Researcher: The target is an HTH hxlR-type domain-containing protein from Actinomycetes, and the binder is a nanobody.

Target sequence: MRRERAAADAAVMPSRPPAVRCQLFWDAFEVKGWGILESTAAILGCMLPFGIGPHSCPTRVVLDHVMSRWGVLVLLALSEGTLRWGELRREVDGISEKMLASTLRTLEADGIVVRTSYPEVPPRVEYSLSPLGEELMQRMLPLVGWVAEHAEGIVEQQA

Starting nanobody: EVQLVESGGGLVRAGGSLRLSCAASLRTATFGIRIVGWFRQDPGKEREFVAAIGLRRGRQSYPDSVKGRFTISKDNARNAVYLQMNNLKPEDTAVYYCAVGWILSTDPEKFPYWGQGTQVTVSS

Backbone model:
Amino acid sequence: MRRERAAADAAVMPSRPPAVRCQLFWDAFEVKGWGILESTAAILGCMLPFGIGPHSCPTRVVLDHVMSRWGVLVLLALSEGTLRWGELRREVDGISEKMLASTLRTLEADGIVVRTSYPEVPPRVEYSLSPLGEELMQRMLPLVGWVAEHAEGIVEQQA
Amino acid sequence: EVQLVESGGGLVRAGGSLRLSCAASLRTATFGIRIVGWFRQDPGKEREFVAAIGLRRGRQSYPDSVKGRFTISKDNARNAVYLQMNNLKPEDTAVYYCAVGWILSTDPEKFPYWGQGTQVTVSS
Repeated sequence: MRRERAAADAAVMPSRPPAVRCQLFWDAFEVKGWGILESTAAILGCMLPFGIGPHSCPTRVVLDHVMSRWGVLVLLALSEGTLRWGELRREVDGISEKMLASTLRTLEADGIVVRTSYPEVPPRVEYSLSPLGEELMQRMLPLVGWVAEHAEGIVEQQA
Repeated sequence: EVQLVESGGGLVRAGGSLRLSCAASLRTATFGIRIVGWFRQDPGKEREFVAAIGLRRGRQSYPDSVKGRFTISKDNARNAVYLQMNNLKPEDTAVYYCAVGWILSTDPEKFPYWGQGTQVTVSS
């Protein structure tokens, strides 16, 4: 019920574009001052101030695409430069043609991957990271490196 | 943290050759490192891209100014990368830096980790 209560120390505006909604939530926190609230989680989750419909949050939508099982692997493969379809298929172990096509379509629509078609016979198609994709991977690769360093230890604790 | 050590610089006559080495003291895979690059810099100027290589696929990249004369190569077992510089010219005189990063690029701002540099001087 209470959107006002879910954002107890912040004013909650009616439905707005998710990015604008997140900014308004931060504005309300600024008015209350950080001495009252010690959490910074509001930035990362669009703070679901309504407690509903997190699936439409732009931050979550993008994270679902780039952190997906196949999305991560496709982006990693493109980090060393442009690849053709067959090269990508070979670099991403276990991916089906259907999943590769779906993954590339999603990342292209997000503006993170660029599909370039050259007018040859037969046409040559290449995939690369966009400038936005390069910015993203500058941040994701250190995370993947950290996971790679700790993965054996983490998995062994579960055994 | 990644620590890089360049070596192989020195004084050489025009037309001569040098081989620079870049060795990492820590495993670069642990930090997600995929790219090794060489840059050079004259005093008071911006760093200039010289060569880059991808550690997984070995794709090489060079600017026109050194293409055909310089060759970058890798030895993943030794965690090292080399820059073979042939037919050196006086304008190749500079401090040469090894750098590592995540994305294949010619932009030095895309490389978060740098070595200390090694001087290369080409006399007429």

What is the site like?

Modeller: It is mostly helical, taking in target residues from Leu76 to Glu91 and from Glu134 to Glu149, with several glutamates alongside hydrophobic side chains. Numbering is sequential along each chain, without an antibody scheme. All structures and binding effects here are computed estimates, still to be confirmed by experiment.

Researcher: Each variant is compared with the parent sequence, meaning the best design so far. Does W102Q, in CDR3, outperform it?

Modeller: No, it is predicted to underperform. The binder's Trp102 rests against the target's Gln138, Leu141 and Pro142, while the variant has no reliable placement. Glutamine probably cannot replace a broad ring on this largely nonpolar patch.

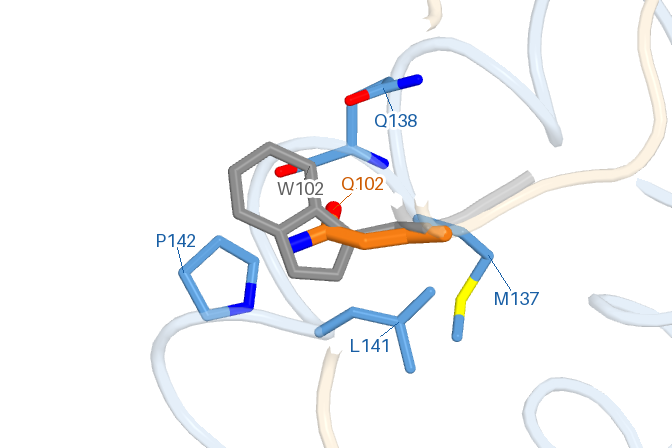
W102Q beside target Met137, Gln138, Leu141 and Pro142, with the old side chain gray, the new one orange and target residues blue. Throughout, dashed lines are the polar contacts of just the one model drawn; the text counts only contacts that most of the models share.

Researcher: How should R57Y, in CDR2, be ranked against the parent sequence?

Modeller: Below it in predicted binding. The binder's Arg57 hydrogen-bonds to the backbone of target Ala77, bonds to Glu80 through its own backbone, and lies against Leu83 and Glu91. With tyrosine the binding arrangement is uncertain. A rigid, neutral ring may suit this acidic area less than a flexible, positive chain.

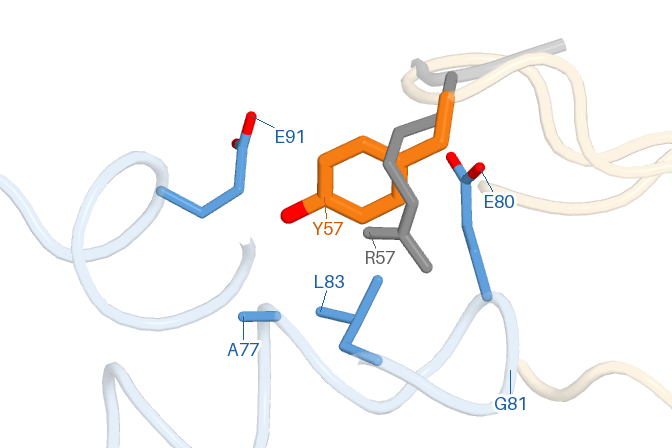
R57Y with target Ala77, Glu80, Gly81, Leu83 and Glu91.

Researcher: How does R59Y, also in CDR2, fare?

Modeller: It is expected to fare worse. The binder's Arg59 donates a hydrogen bond to the backbone of target Thr82, and the variant cannot be positioned with confidence. The ring may be awkward to fit beside this target loop.

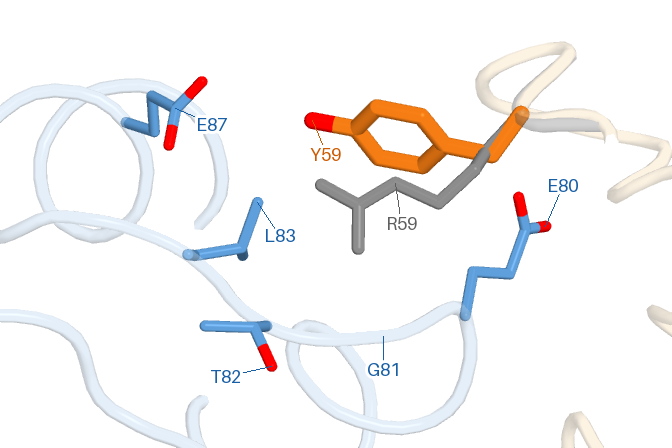
R59Y, overlaid on the parent's pose, with target Glu80, Gly81, Thr82, Leu83 and Glu87.

Researcher: Which binds more tightly, R56Y or the parent sequence?

Modeller: Neither; the predictions look equivalent. At this CDR2 position, tyrosine keeps the backbone hydrogen bond to target Glu80 but gives up arginine's salt bridge with Glu91. The binder's Lys110 also loses its backbone bond to target Gln138. Neither lost contact appears essential here.

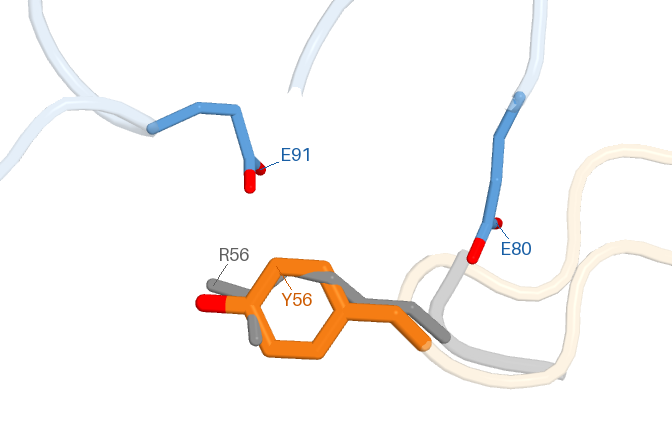
R56Y with target Glu80 and Glu91.

Researcher: Does R59T outperform the parent sequence?

Modeller: Yes, it is predicted to. The bond to the target's Thr82 backbone disappears, threonine only grazes Glu80, and the binder's Lys110 gains side-on contact with target Gln138. These contacts hardly explain the gain, though a small polar residue may fit here more easily than arginine or tyrosine. R59T is carried forward.

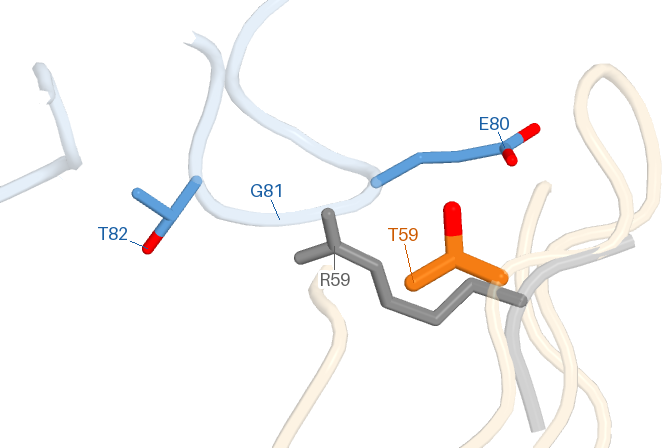
R59T with target Glu80, Gly81 and Thr82.

Researcher: Where does R56Y/I103F rank?

Modeller: Below the parent sequence in the prediction. The binder's Arg56 bonds to target Glu80 and Glu91, and Ile103 in CDR3 nestles among Ser79, Glu134, Met137 and Gln138. No dependable complex emerges for the variant. R56Y alone was neutral before, which suggests phenylalanine crowds that niche, but I103F is not tested alone.

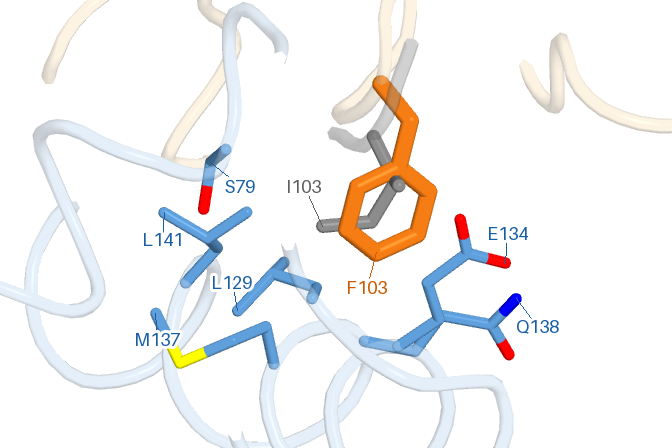
I103F with target Ser79, Leu129, Glu134, Met137, Gln138 and Leu141.

Researcher: How does I35G, in CDR1, fare?

Modeller: Worse, by the computed estimate. The binder's Ile35 leans on target Glu80, and the glycine variant has no clear position on the target. Removing the side chain altogether may leave a gap or loosen the nanobody's local structure.

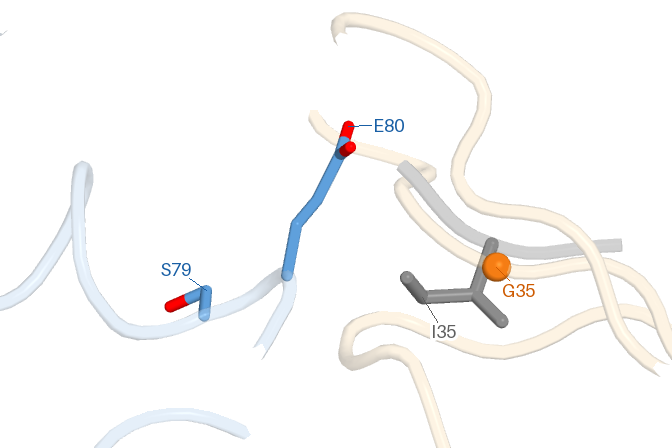
I35G with target Ser79 and Glu80.

Researcher: Which is the tighter binder, D107E or the parent sequence?

Modeller: Neither, as modelled. At this CDR3 position, neither aspartate nor the longer glutamate touches the target consistently, and the charge is unchanged. The binder's Lys110 stops resting against target Gln138, at no evident cost. The parent stays.

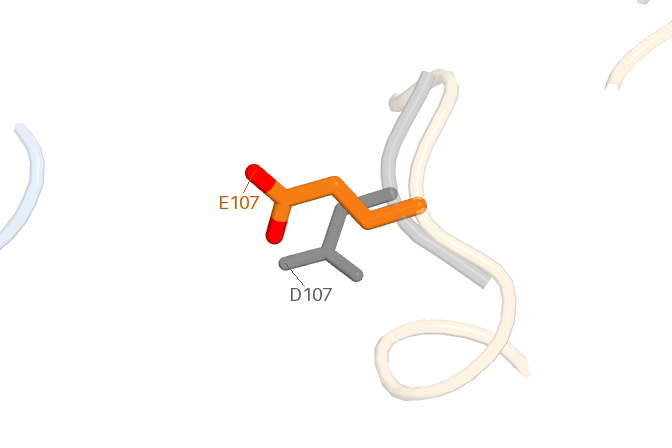
D107E, with no target residue near enough to be drawn.

Researcher: Does K110Q, in CDR3, outperform the parent sequence?

Modeller: No, it is expected to underperform. The binder's Lys110 lies against target Gln138 and bonds to it through its backbone, whereas glutamine makes just a side-chain hydrogen bond there. Both lysine contacts have been lost separately without harm, so the missing positive charge near target Glu134 may matter more.

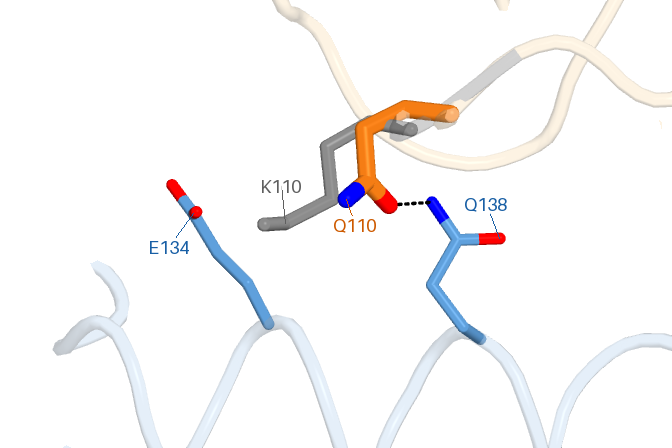
K110Q with target Glu134 and Gln138.

Researcher: How should A29K, in CDR1, be ranked?

Modeller: Level with the parent sequence in predicted binding. Alanine only brushes target Gly145, while lysine reaches Glu149, though without a salt bridge. The binder's Phe31 also settles against target Gly145. These extra contacts at the rim seem to add little, and the mutation is not kept.

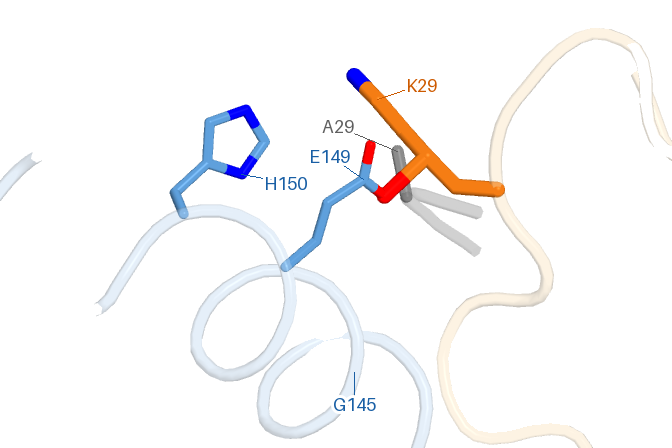
A29K with target Gly145, Glu149 and His150.

Researcher: How does R57N fare?

Modeller: Far worse, according to the prediction. The binder's Arg57 bonds to target Ala77 and Glu80 and stretches along Glu80, Leu83 and Glu91. With asparagine, no trustworthy arrangement is found. Both replacements tried here remove the charge and the long flexible chain, so one or both probably matter.

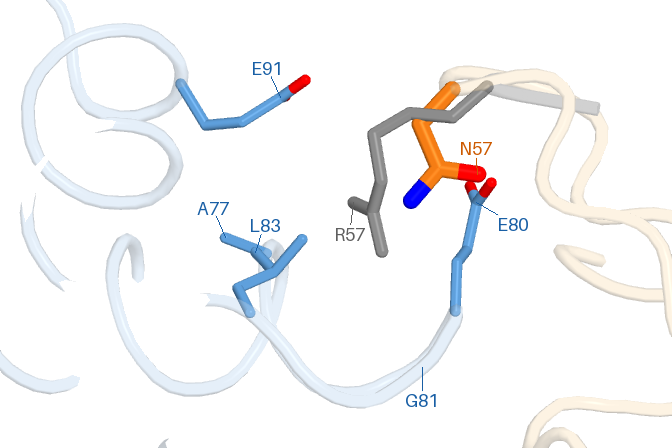
R57N with target Ala77, Glu80, Gly81, Leu83 and Glu91.

Researcher: Between G54I, in CDR2, and the parent sequence, which binds more tightly?

Modeller: The parent, by a large predicted margin. The binder's Gly54 makes only glancing contact with target Glu80, and the variant's placement is unresolved. A branched side chain may crowd Glu80 or distort the loop that grips it. A residue can matter by leaving room.

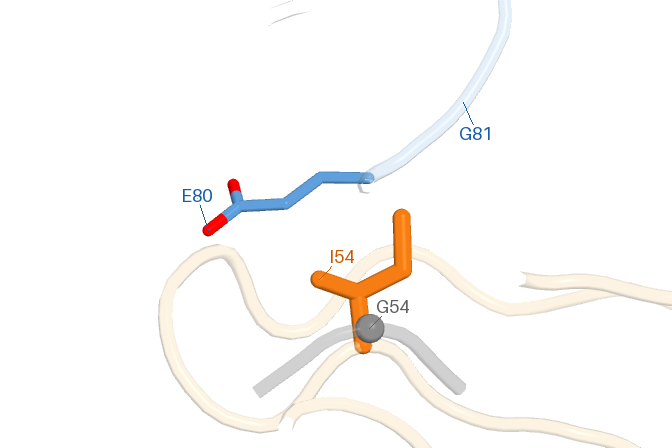
G54I with target Glu80 and Gly81.

Researcher: Does T30L/G32I, in CDR1, outperform the parent sequence?

Modeller: No, they are predicted to perform alike. The binder's Thr30 skims target Pro142 and Glu149, while leucine has no lasting contact. Gly32 skims target Leu141 and Gly145, while isoleucine sits firmly against Gly145. The changes may offset each other or both matter little, and neither is kept.

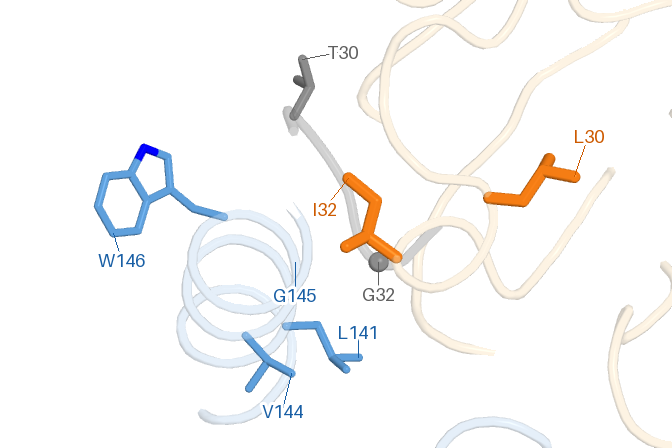
G32I and T30L with target Leu141, Val144, Gly145 and Trp146.

Researcher: Where does R34G/L104F rank?

Modeller: Above the parent sequence in computed binding. In CDR1, glycine gives up Arg34's contact with target Leu141. In CDR3, phenylalanine does what leucine did, lying against target Glu80 and making a backbone-to-backbone hydrogen bond with Ser79.

Elsewhere, the binder's Arg27, Ala29 and Arg56 gain contact with target Glu149, Ala148 and Leu76 respectively, while Trp102 and Lys110 no longer press against Gln138. The nanobody may be settling differently, but neither mutation can be credited separately. Both are carried forward.

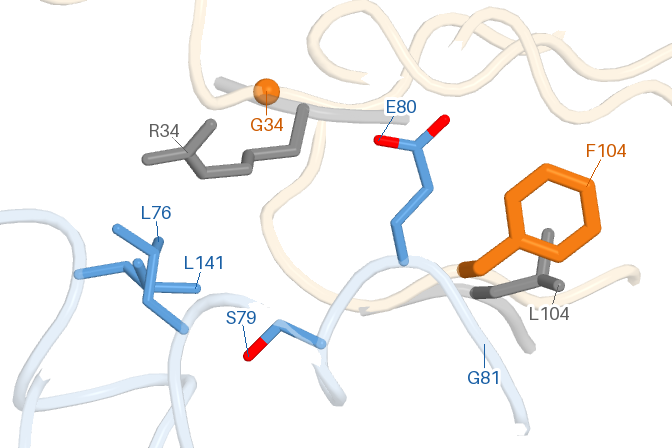
L104F and R34G with target Leu76, Ser79, Glu80, Gly81 and Leu141.

Researcher: How does R56Y/T59E fare?

Modeller: It is modelled as faring worse. Tyr56 keeps the contacts with target Leu76 and Glu80 but loses arginine's hydrogen bond and salt bridge to Glu91. In this parent, Thr59 hugs target Glu80 and bonds to it through both backbone and side chain, whereas glutamate scarcely reaches it. New hydrogen bonds from the binder's Leu55 to Glu80, and from Arg57 to the Glu80 and Gly81 backbone, do not compensate. Repulsion between the two glutamates is plausible, though T59E is not isolated.

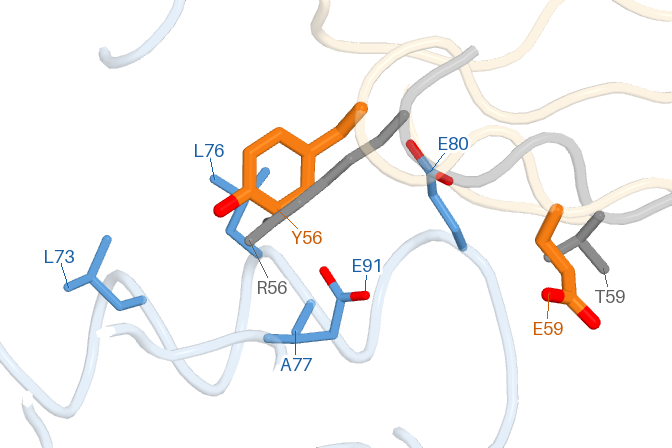
R56Y and T59E with target Leu73, Leu76, Ala77, Glu80 and Glu91.

Researcher: Which binds more tightly, I35N or the parent sequence?

Modeller: I35N, by prediction, and it is kept. Isoleucine's contact with target Glu80 goes, and asparagine has no persistent contact of its own. The binder's Arg56 shifts from target Leu76 to Ala77, Ala29 leaves Ala148, and Lys110 loses its backbone bond to Gln138. The contacts do not explain the gain. Since glycine did worse in an earlier parent, this position may need a side chain, though not necessarily a hydrophobic one.

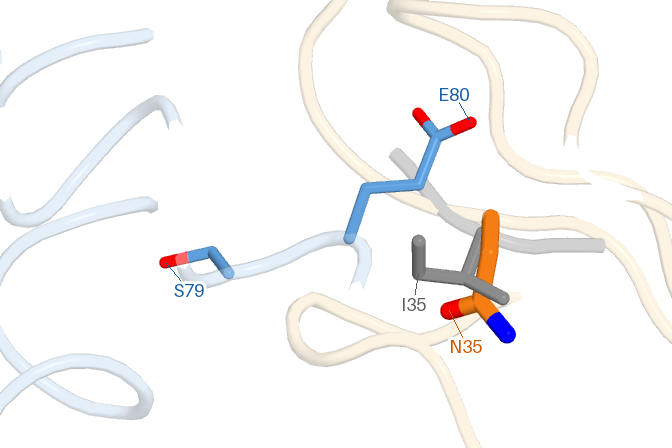
I35N with target Ser79 and Glu80.

Researcher: Which design is best overall?

Modeller: The one carrying R34G/I35N/R59T/L104F. It is predicted to bind far better than the starting nanobody, with moderate confidence in the modelled interface.

Final nanobody: EVQLVESGGGLVRAGGSLRLSCAASLRTATFGIGNVGWFRQDPGKEREFVAAIGLRRGTQSYPDSVKGRFTISKDNARNAVYLQMNNLKPEDTAVYYCAVGWIFSTDPEKFPYWGQGTQVTVSS

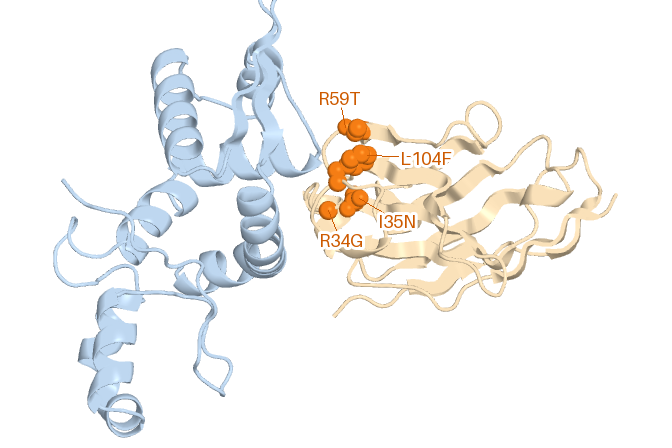
The final complex, with the target pale blue, the binder pale orange and side chains that differ from the start as orange spheres.

Researcher: What does this target want from a binder?

Modeller: The predictions favor a CDR2 loop that surrounds target Glu80 with backbone hydrogen bonds from positions 56 to 59, joined by the hydroxyl of Thr59. Arg56 and Arg57 both form salt bridges with target Glu91, with position 57 the less tolerant of change. Glycine is favored at 54.

In CDR3, they favor a broad aromatic at 102 over target Leu141 and Pro142, a branched aliphatic at 103 beside Met137, and a hydrophobic residue at 104 against Glu80, its backbone bonded to Ser79. Lys110 supplies a positive charge that pairs with target Glu134. CDR1 lines the target helix from Val144 to Glu149, where added bulk alone brings no predicted gain. Asparagine is favored at 35, alongside Gly34 and Phe104, which were only tested as a pair.

The predictions argue against replacing Arg57, Trp102 or Lys110 with the neutral polar residues tried, and against bulk at 54, tyrosine at 59 or glycine at 35. With less certainty, because they come from paired mutations, they also disfavor phenylalanine at 103 and an acidic residue at 59.